Designing a minibinder against D-arabinose 5-phosphate isomerase

The target, D-arabinose 5-phosphate isomerase from Methanomassiliicoccales: MVDIEKSFQETLVGDVYEILVQEPVVIRQGTKIRDAIEEMLRNPTSHVVYVVDDDMKLVGAVTTAAVLEMIGYKVGVMGASTLSFLRFMRDTLKDDIDSAMRKVSSVKRETRITDALNIMIKNRWDSLPVVDDEGRLVGELVSLELFHKGKDLFE

The starting binder, 65 residues long: SSLYLTPKAIKNMKKIVKIVKSDDDSEEAKEEVDRLMSEIFKDVEENNGPDGEEEAVMIILAMLA

Structure prediction before any mutation:
């Protein structure tokens, strides 16, 4: 009755939750871009900070790359000096996090891990937020372990 | 991974912050910031590998806030 290859394709996020889901790094909507930066620095192994509302419902995410792209640093659009760039950023850090966050797809405990992997591959994301039935953020699914589990089952 | 900052890198970051907060728009100030940033990136790369530069910029931005 049990088929190892079919078991992987039928495996849910909830079935591997204690292995592949970790505590997310979280900030509240209405905070400033500087607060997200400080949280990223406080959590150096995390590349994503999730934004929630007052009910812990997921509204978006902020990555280090998204912050730098918003300010043009990564693409070198600053034709002026580094000094001018840093002064522009000094003023921008006071802006609401809503200007820097992006929408992200979420998964639930009932989501198939193959569907979660497909979302990560299509969007080039290395993690996904896990929400409950009310849309509240409850975890972060990490791609590295998902890859290892998938590789083991397909060989 | 945690970014290791040498005392020299920290001193250079503080110098950059001081210049950013001043009214000095001279070419000398612009060149000094570029030089200090280059030294910071070199120190960070030597002590942390090539992936540390973005975090170093984020630290400078946090110091400006």
């Amino acid at each position: 009755m049990v088929d190892i290859e079919k078991s992987f394709q039928e495996t849910l996020v909830g079935d591997v939750y204690e292995i592949l889901v970790q505590e997310p790094v979280v900030i509240r909507q209405g905070t400033k871009i500087r607060d997200a930066i400080e949280e990223m620095l406080r959590n150096p192994t995390s590349h994503v900070v999730y934004v929630v509302d007052d009910d812990m419902k997921l509204v978006g995410a902020v990555t280090t790359a998204a912050v730098l792209e918003m300010i043009g640093y990564k693409v070198g659009v600053m034709g002026a000096s580094t000094l001018s760039f840093l002064r522009f950023m000094r003023d921008t850090l006071k802006d609401d996090i809503d200007s820097a966050m992006r929408k992200v797809s979420s998964v639930k405990r009932e989501t198939r891990i193959t569907d979660a992997l497909n979302i990560m591959i299509k969007n080039r994301w290395d993690s996904l937020p896990v929400v409950d039935d009310e849309g509240r953020l409850v975890g972060e699914l990490v791609s590295l372990e998902l890859f290892h589990k998938g590789k083991d089952l397909f060989e | 991974s945690s970014l290791y900052l040498t005392p020299k890198a920290i001193k250079n970051m503080k110098k950059i912050v001081k210049i950013v907060k001043s009214d000095d728009d001279s070419e000398e100030a612009k060149e000094e910031v570029d030089r200090l940033m280059s030294e910071i990136f070199k120190d960070v790369e030597e002590n942390n590998g090539p992936d540390g530069e973005e975090e170093a910029v984020m630290i400078i931005l946090a110091m400006l806030a």

The site is largely helical. Binder helices 1 and 2 meet target T82, L83, L86, R87 and R90, while helix 3 lies along a hydrophobic surface that includes target I37, L41, L68, Y73 and M89. All structures and binding effects here are computed predictions, not measurements. Each variant is built on, and compared with, the best design so far, called the incumbent. Substitutions always refer to the binder.

1. Q: E31A, S38A and E46A replace helix 2 residues that have no steady contact with the target. Can this variant out-bind the starting design? A: No, it is predicted to tie, and the start remains the incumbent. The alanines make no lasting contact either, which probably explains the tie.

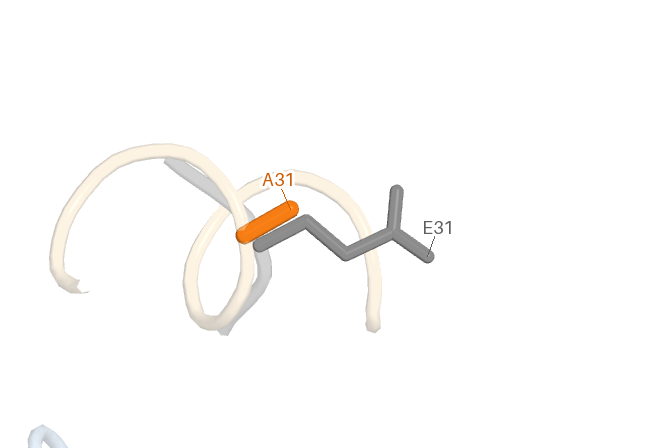
E31A, with the old side chain gray and the new one orange; target residues, blue in other close-ups, are too distant to appear. Here and below, any dashes link polar atoms that lie close in one sampled model; some don't hold up in repeat predictions, and the text doesn't count them.

2. Q: In helix 2, V33 rests against target T82 and L83, and D34 hydrogen-bonds to T82. Briefly, what do V33Y and D34Q do to binding? A: They are predicted to impair it. The variant cannot be placed reliably on the target. Tyrosine may be too bulky here, but the two effects cannot be separated.

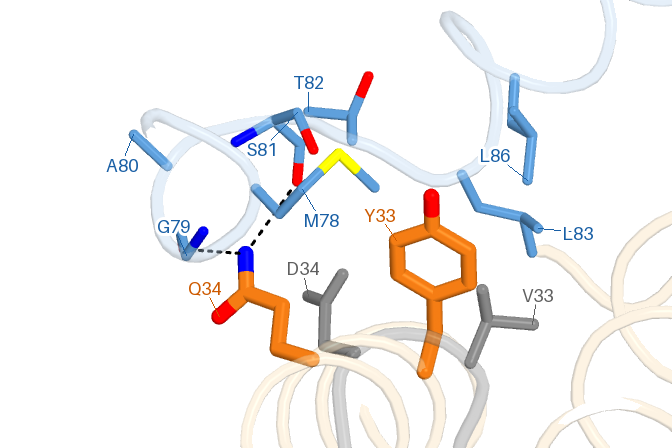
V33Y and D34Q near target S81, T82, L83 and L86.

3. Q: D25S replaces a loop residue salt-bridged to target R87, F41L a helix 2 residue grazing target Y73, and L61F a helix 3 residue against target I37 and M89. Is the variant stronger or weaker? A: Neither; predicted binding is about equal, so the incumbent stays. S25 hydrogen-bonds to target R87, binder L41 has no steady partner, and F61 meets target I71, F85, M89 and L93. Gains and losses may cancel.

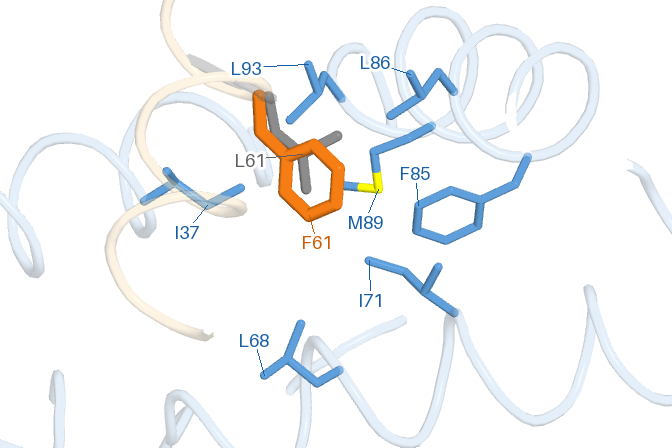
L61F among target I37, I71, F85, M89 and L93.

4. Q: D34L removes the side chain that hydrogen-bonds to target T82, and I59L reshapes a helix 3 contact with target L41. Is the pair expected to enhance or reduce affinity? A: It is expected to reduce it. No dependable bound arrangement emerges. Leucine's side chain cannot hydrogen-bond, a plausible cost at position 34, though I59L may contribute.

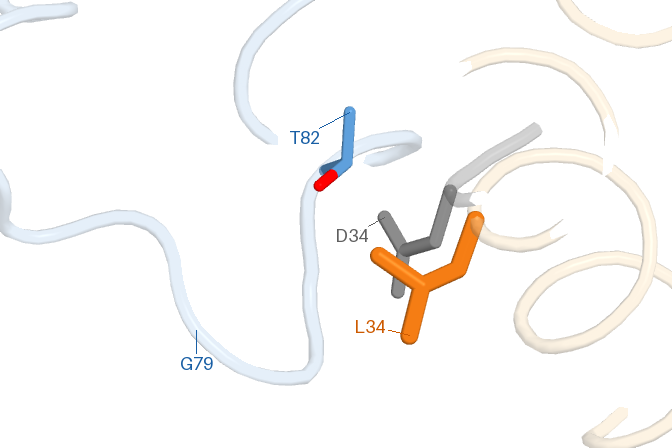
D34L beside target G79 and T82.

5. Q: Near the end of helix 3, A62 only brushes target I37 and L41, as L64 does target L86 and R90. How do A62L and L64I affect the favourability of binding? A: It goes up in the prediction, and this variant becomes the incumbent. L62 packs against target I37, E38 and L41, and I64 against target L86 and R90. Filling loose space probably helps, although neither substitution can be credited alone.

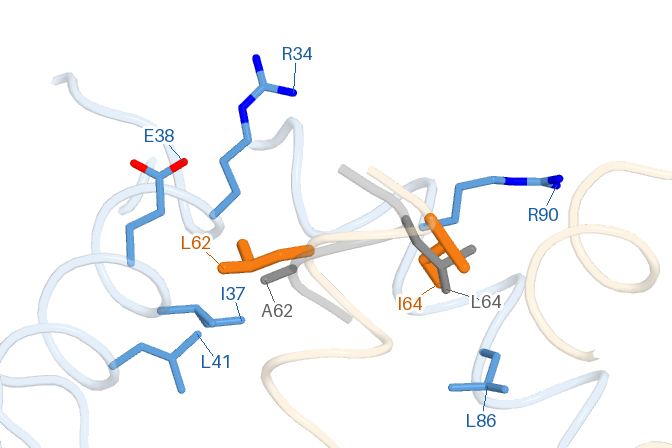
A62L and L64I with target I37, E38, L41, L86 and R90.

6. Q: S22, in helix 1, makes a backbone hydrogen bond to target R87, and L61 now touches target L86, M89 and L93. Can a variant with S22E and L61I out-bind the incumbent? A: No, it is predicted to fall short. E22 loses the bond, while I61 meets target F85, M89 and L93. Either the lost bond or isoleucine's branching near the backbone could be responsible.

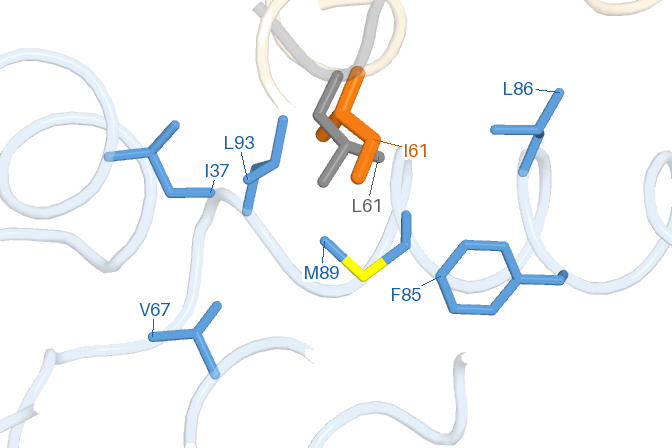
L61I among target F85, L86, M89 and L93.

7. Q: D34E lengthens the acidic side chain bonded to target T82. Its effect on binding, in brief? A: Essentially none is predicted, and it is set aside. E34 keeps a hydrogen bond to target T82 and also reaches that residue's backbone. Ordering a longer side chain may offset the gain.

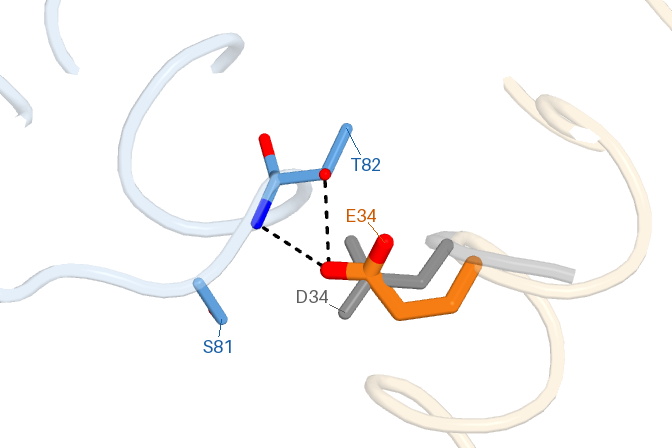
D34E beside target S81 and T82.

8. Q: L61A trims the leucine lying against target L86, M89 and L93 to a methyl group. Does that make a stronger binder or a weaker one? A: A far stronger one, by prediction, and the new incumbent. A61 still touches target M89 and L93. Binder M37 gains target T82 and L86, and V57 gains target Y73, while some contacts lapse, including that of I60 with target L86. The smaller side chain may let the helices settle more comfortably.

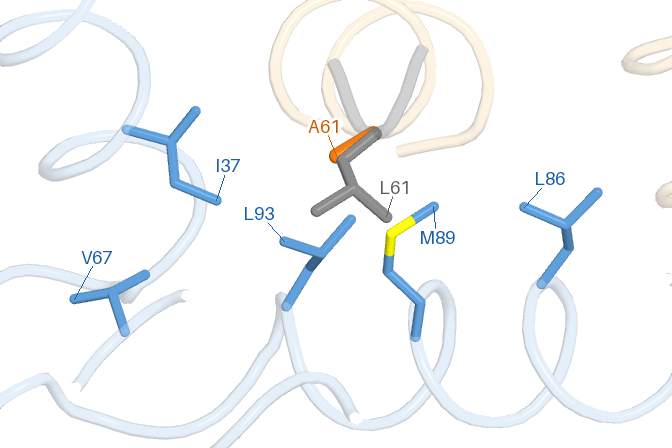
L61A with target L86, M89 and L93.

9. Q: D34 bonds to target T82, and terminal A65 touches target R34. E53, in helix 3, packs against and hydrogen-bonds to target Y73 and forms a salt bridge with target K74. Should D34E, E53L and A65S enhance or reduce affinity? A: They are expected to reduce it. E34 and S65 hydrogen-bond to target T82 and R34 respectively, but L53 loses its hold on the target. That loss is the likeliest cause, since leucine offers neither charge nor a polar group.

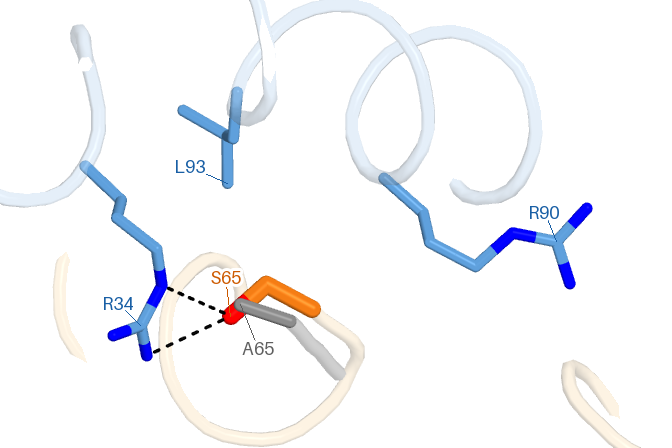
A65S near target R34, R90 and L93.

10. Q: M58, in helix 3, sits against target I37, M40 and L41. How does M58F affect the favourability of binding? A: It is about unchanged in the model, so methionine stays. The ring keeps those partners and adds target T64, V67, L68 and I71. The contacts do not explain the tie.

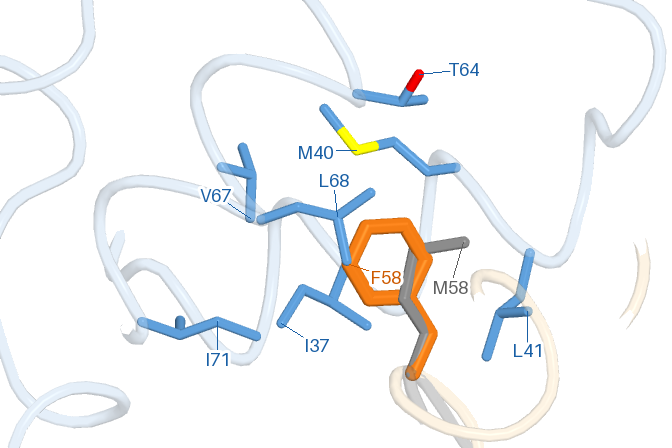
M58F among target I37, M40, L41, T64, V67, L68 and I71.

11. Q: The backbone of S22 bonds to target R87, L62 contacts target R34, I37, E38 and L41, and I64 contacts target M89 and R90. Can a variant with S22E, L62P and I64W out-bind the incumbent? A: No, its predicted binding falls far short, and its placement is uncertain. Proline probably disrupts helix 3, though the other substitutions may also hurt.

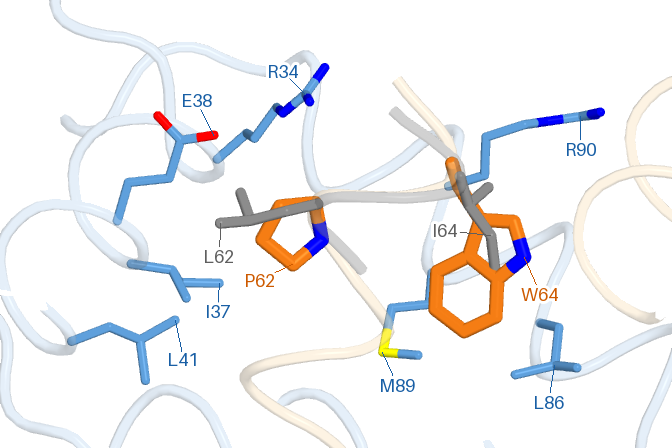
L62P and I64W near target R34, I37, L41, M89 and R90.

12. Q: M58L changes the residue against target I37, M40 and L41, and A61F the one against target M89 and L93. Briefly, what happens to binding? A: It is predicted to suffer greatly. L58 trades target M40 for L68. F61 adds target I71, F85 and L86, yet binder M37 loses target T82 and L86. The ring may prop the interface apart, although its effect is not isolated.

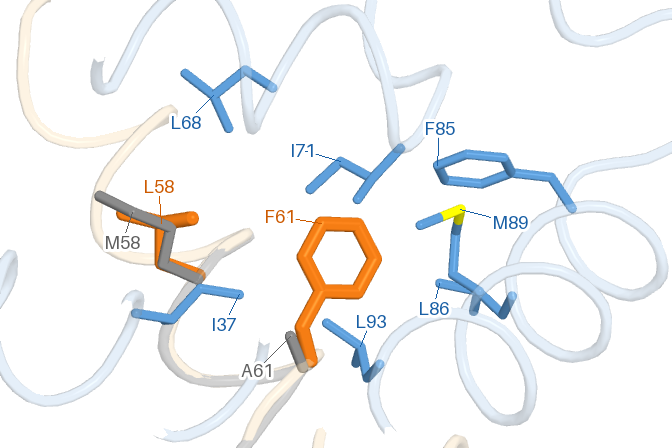
A61F and M58L with target I37, L68, I71, F85, L86 and M89.

13. Q: S22 bonds through its backbone to target R87, V57 leans on target Y73, and M58 on target I37, M40 and L41. Do S22T, V57E and M58F give a stronger binder or a weaker one? A: A far weaker one, as modelled. T22 keeps the bond and F58 still packs, but E57 only grazes target M89, and binder E53 and E54 also lose target Y73. Since M58F alone ties, suspicion falls mainly on the charge placed beside a hydrophobic surface.

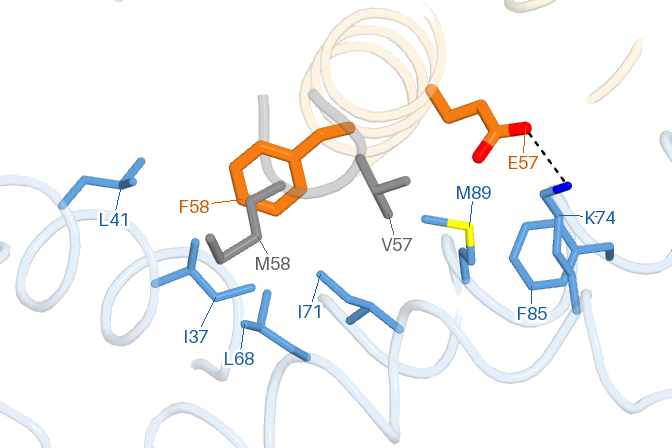
M58F and V57E near target I37, L41, I71, K74 and M89.

14. Q: K30, in helix 2, lies along target S81 and L83, and I64 along target M89 and R90. Are K30Y and I64E expected to enhance or reduce affinity? A: To reduce it sharply, according to the prediction. Y30 keeps its partners and hydrogen-bonds to target S84. E64 retains only target R90, and E53 loses target Y73. Removing hydrophobic packing at position 64 may be costly, but tyrosine could share the blame.

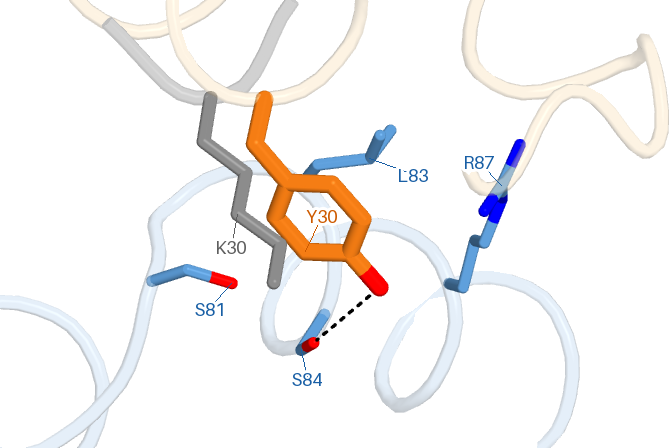
K30Y with target S81, L83, S84 and R87.

15. Q: E53 engages target Y73 and K74, and V57 also touches Y73. How do E53V and V57F affect the favourability of binding? A: It is computed to go down. V53 still touches target Y73, and F57 spreads across target I71, Y73 and M89, but the hydrogen bond and salt bridge at position 53 vanish. Extra packing apparently does not replace them.

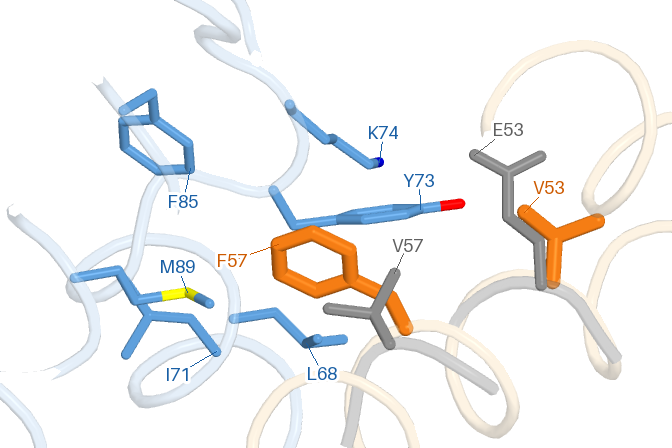
V57F and E53V near target I71, Y73, K74 and M89.

16. Q: A61S adds a hydroxyl to the side chain touching target M89 and L93. Can this variant out-bind the incumbent? A: No, it is predicted to fall far short. S61 keeps only target M89, and A65 loses target R34. Burying a hydroxyl among hydrophobic residues probably costs its bonds to water, so small size alone is not enough.

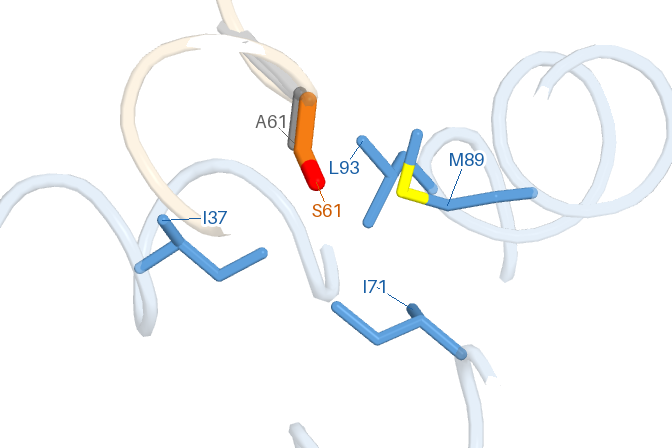
A61S among target I37, I71, M89 and L93.

17. Q: With A61 in place, D34 still hydrogen-bonds to target T82. Briefly, what does D34E do to binding now? A: Again there is little predicted effect, and the incumbent stands. E34 adds the same bond to the backbone of target T82, apparently for little net gain.

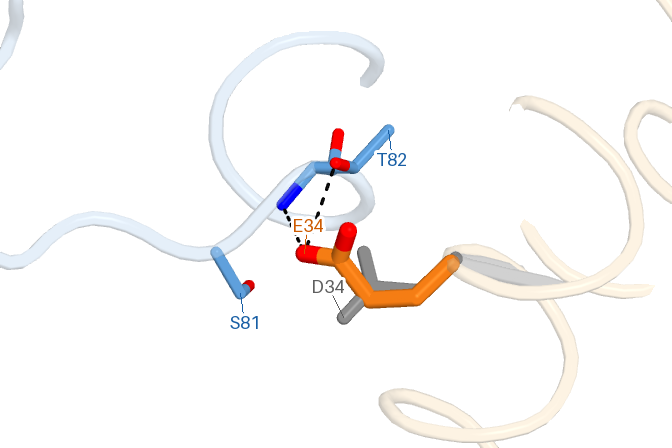
D34E next to target S81 and T82.

18. Q: D34E, M58F and A65S together alter the bond to target T82, the packing against target I37, M40 and L41, and the contact with target R34. Is the variant stronger or weaker? A: Stronger, by prediction, and it becomes the incumbent. E34 also bonds to the backbone of target T82, F58 extends to target T64, V67, L68 and I71, and S65 hydrogen-bonds to target R34. D34E and M58F each tie alone, so the gain may come from A65S or from the combination.

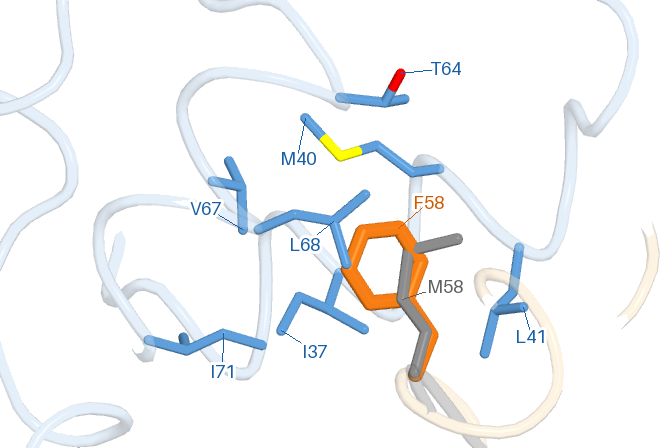
M58F with target I37, M40, L41, T64, V67, L68 and I71.

Variant 18 is the best overall. It carries D34E, M58F, L61A, A62L, L64I and A65S, has a confidently modelled interface, and is predicted to bind far better than the start.

Final sequence: SSLYLTPKAIKNMKKIVKIVKSDDDSEEAKEEVERLMSEIFKDVEENNGPDGEEEAVFIIALMIS

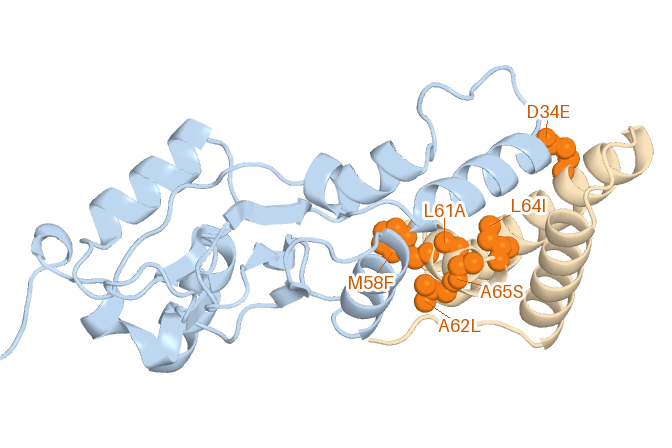
The final complex, with the target pale blue, the binder pale orange and side chains that differ from the start as orange spheres.

What does this target want from a binder? The predictions favor a closely fitted, largely hydrophobic face on helix 3. The clearest preference is for small, nonpolar alanine at position 61, facing target M89 and L93. Larger hydrophobic side chains suit its neighbours: valine at 57, methionine or phenylalanine at 58, leucine at 62 and isoleucine at 64.

Around that face, the predictions favor polar partners: E53 for target Y73 and K74, an acidic residue at 34 for target T82, and possibly serine at 65 for target R34. The best design also keeps the helix 1 backbone bonded to target R87 and R90, with binder V33 and M37 packed around target T82. Avoid a hydroxyl or a bulky side chain at 61. On the less direct evidence of combined substitutions, also avoid negative charge at 22, 57 or 64, proline at 62, and hydrophobic replacements at 34 or 53.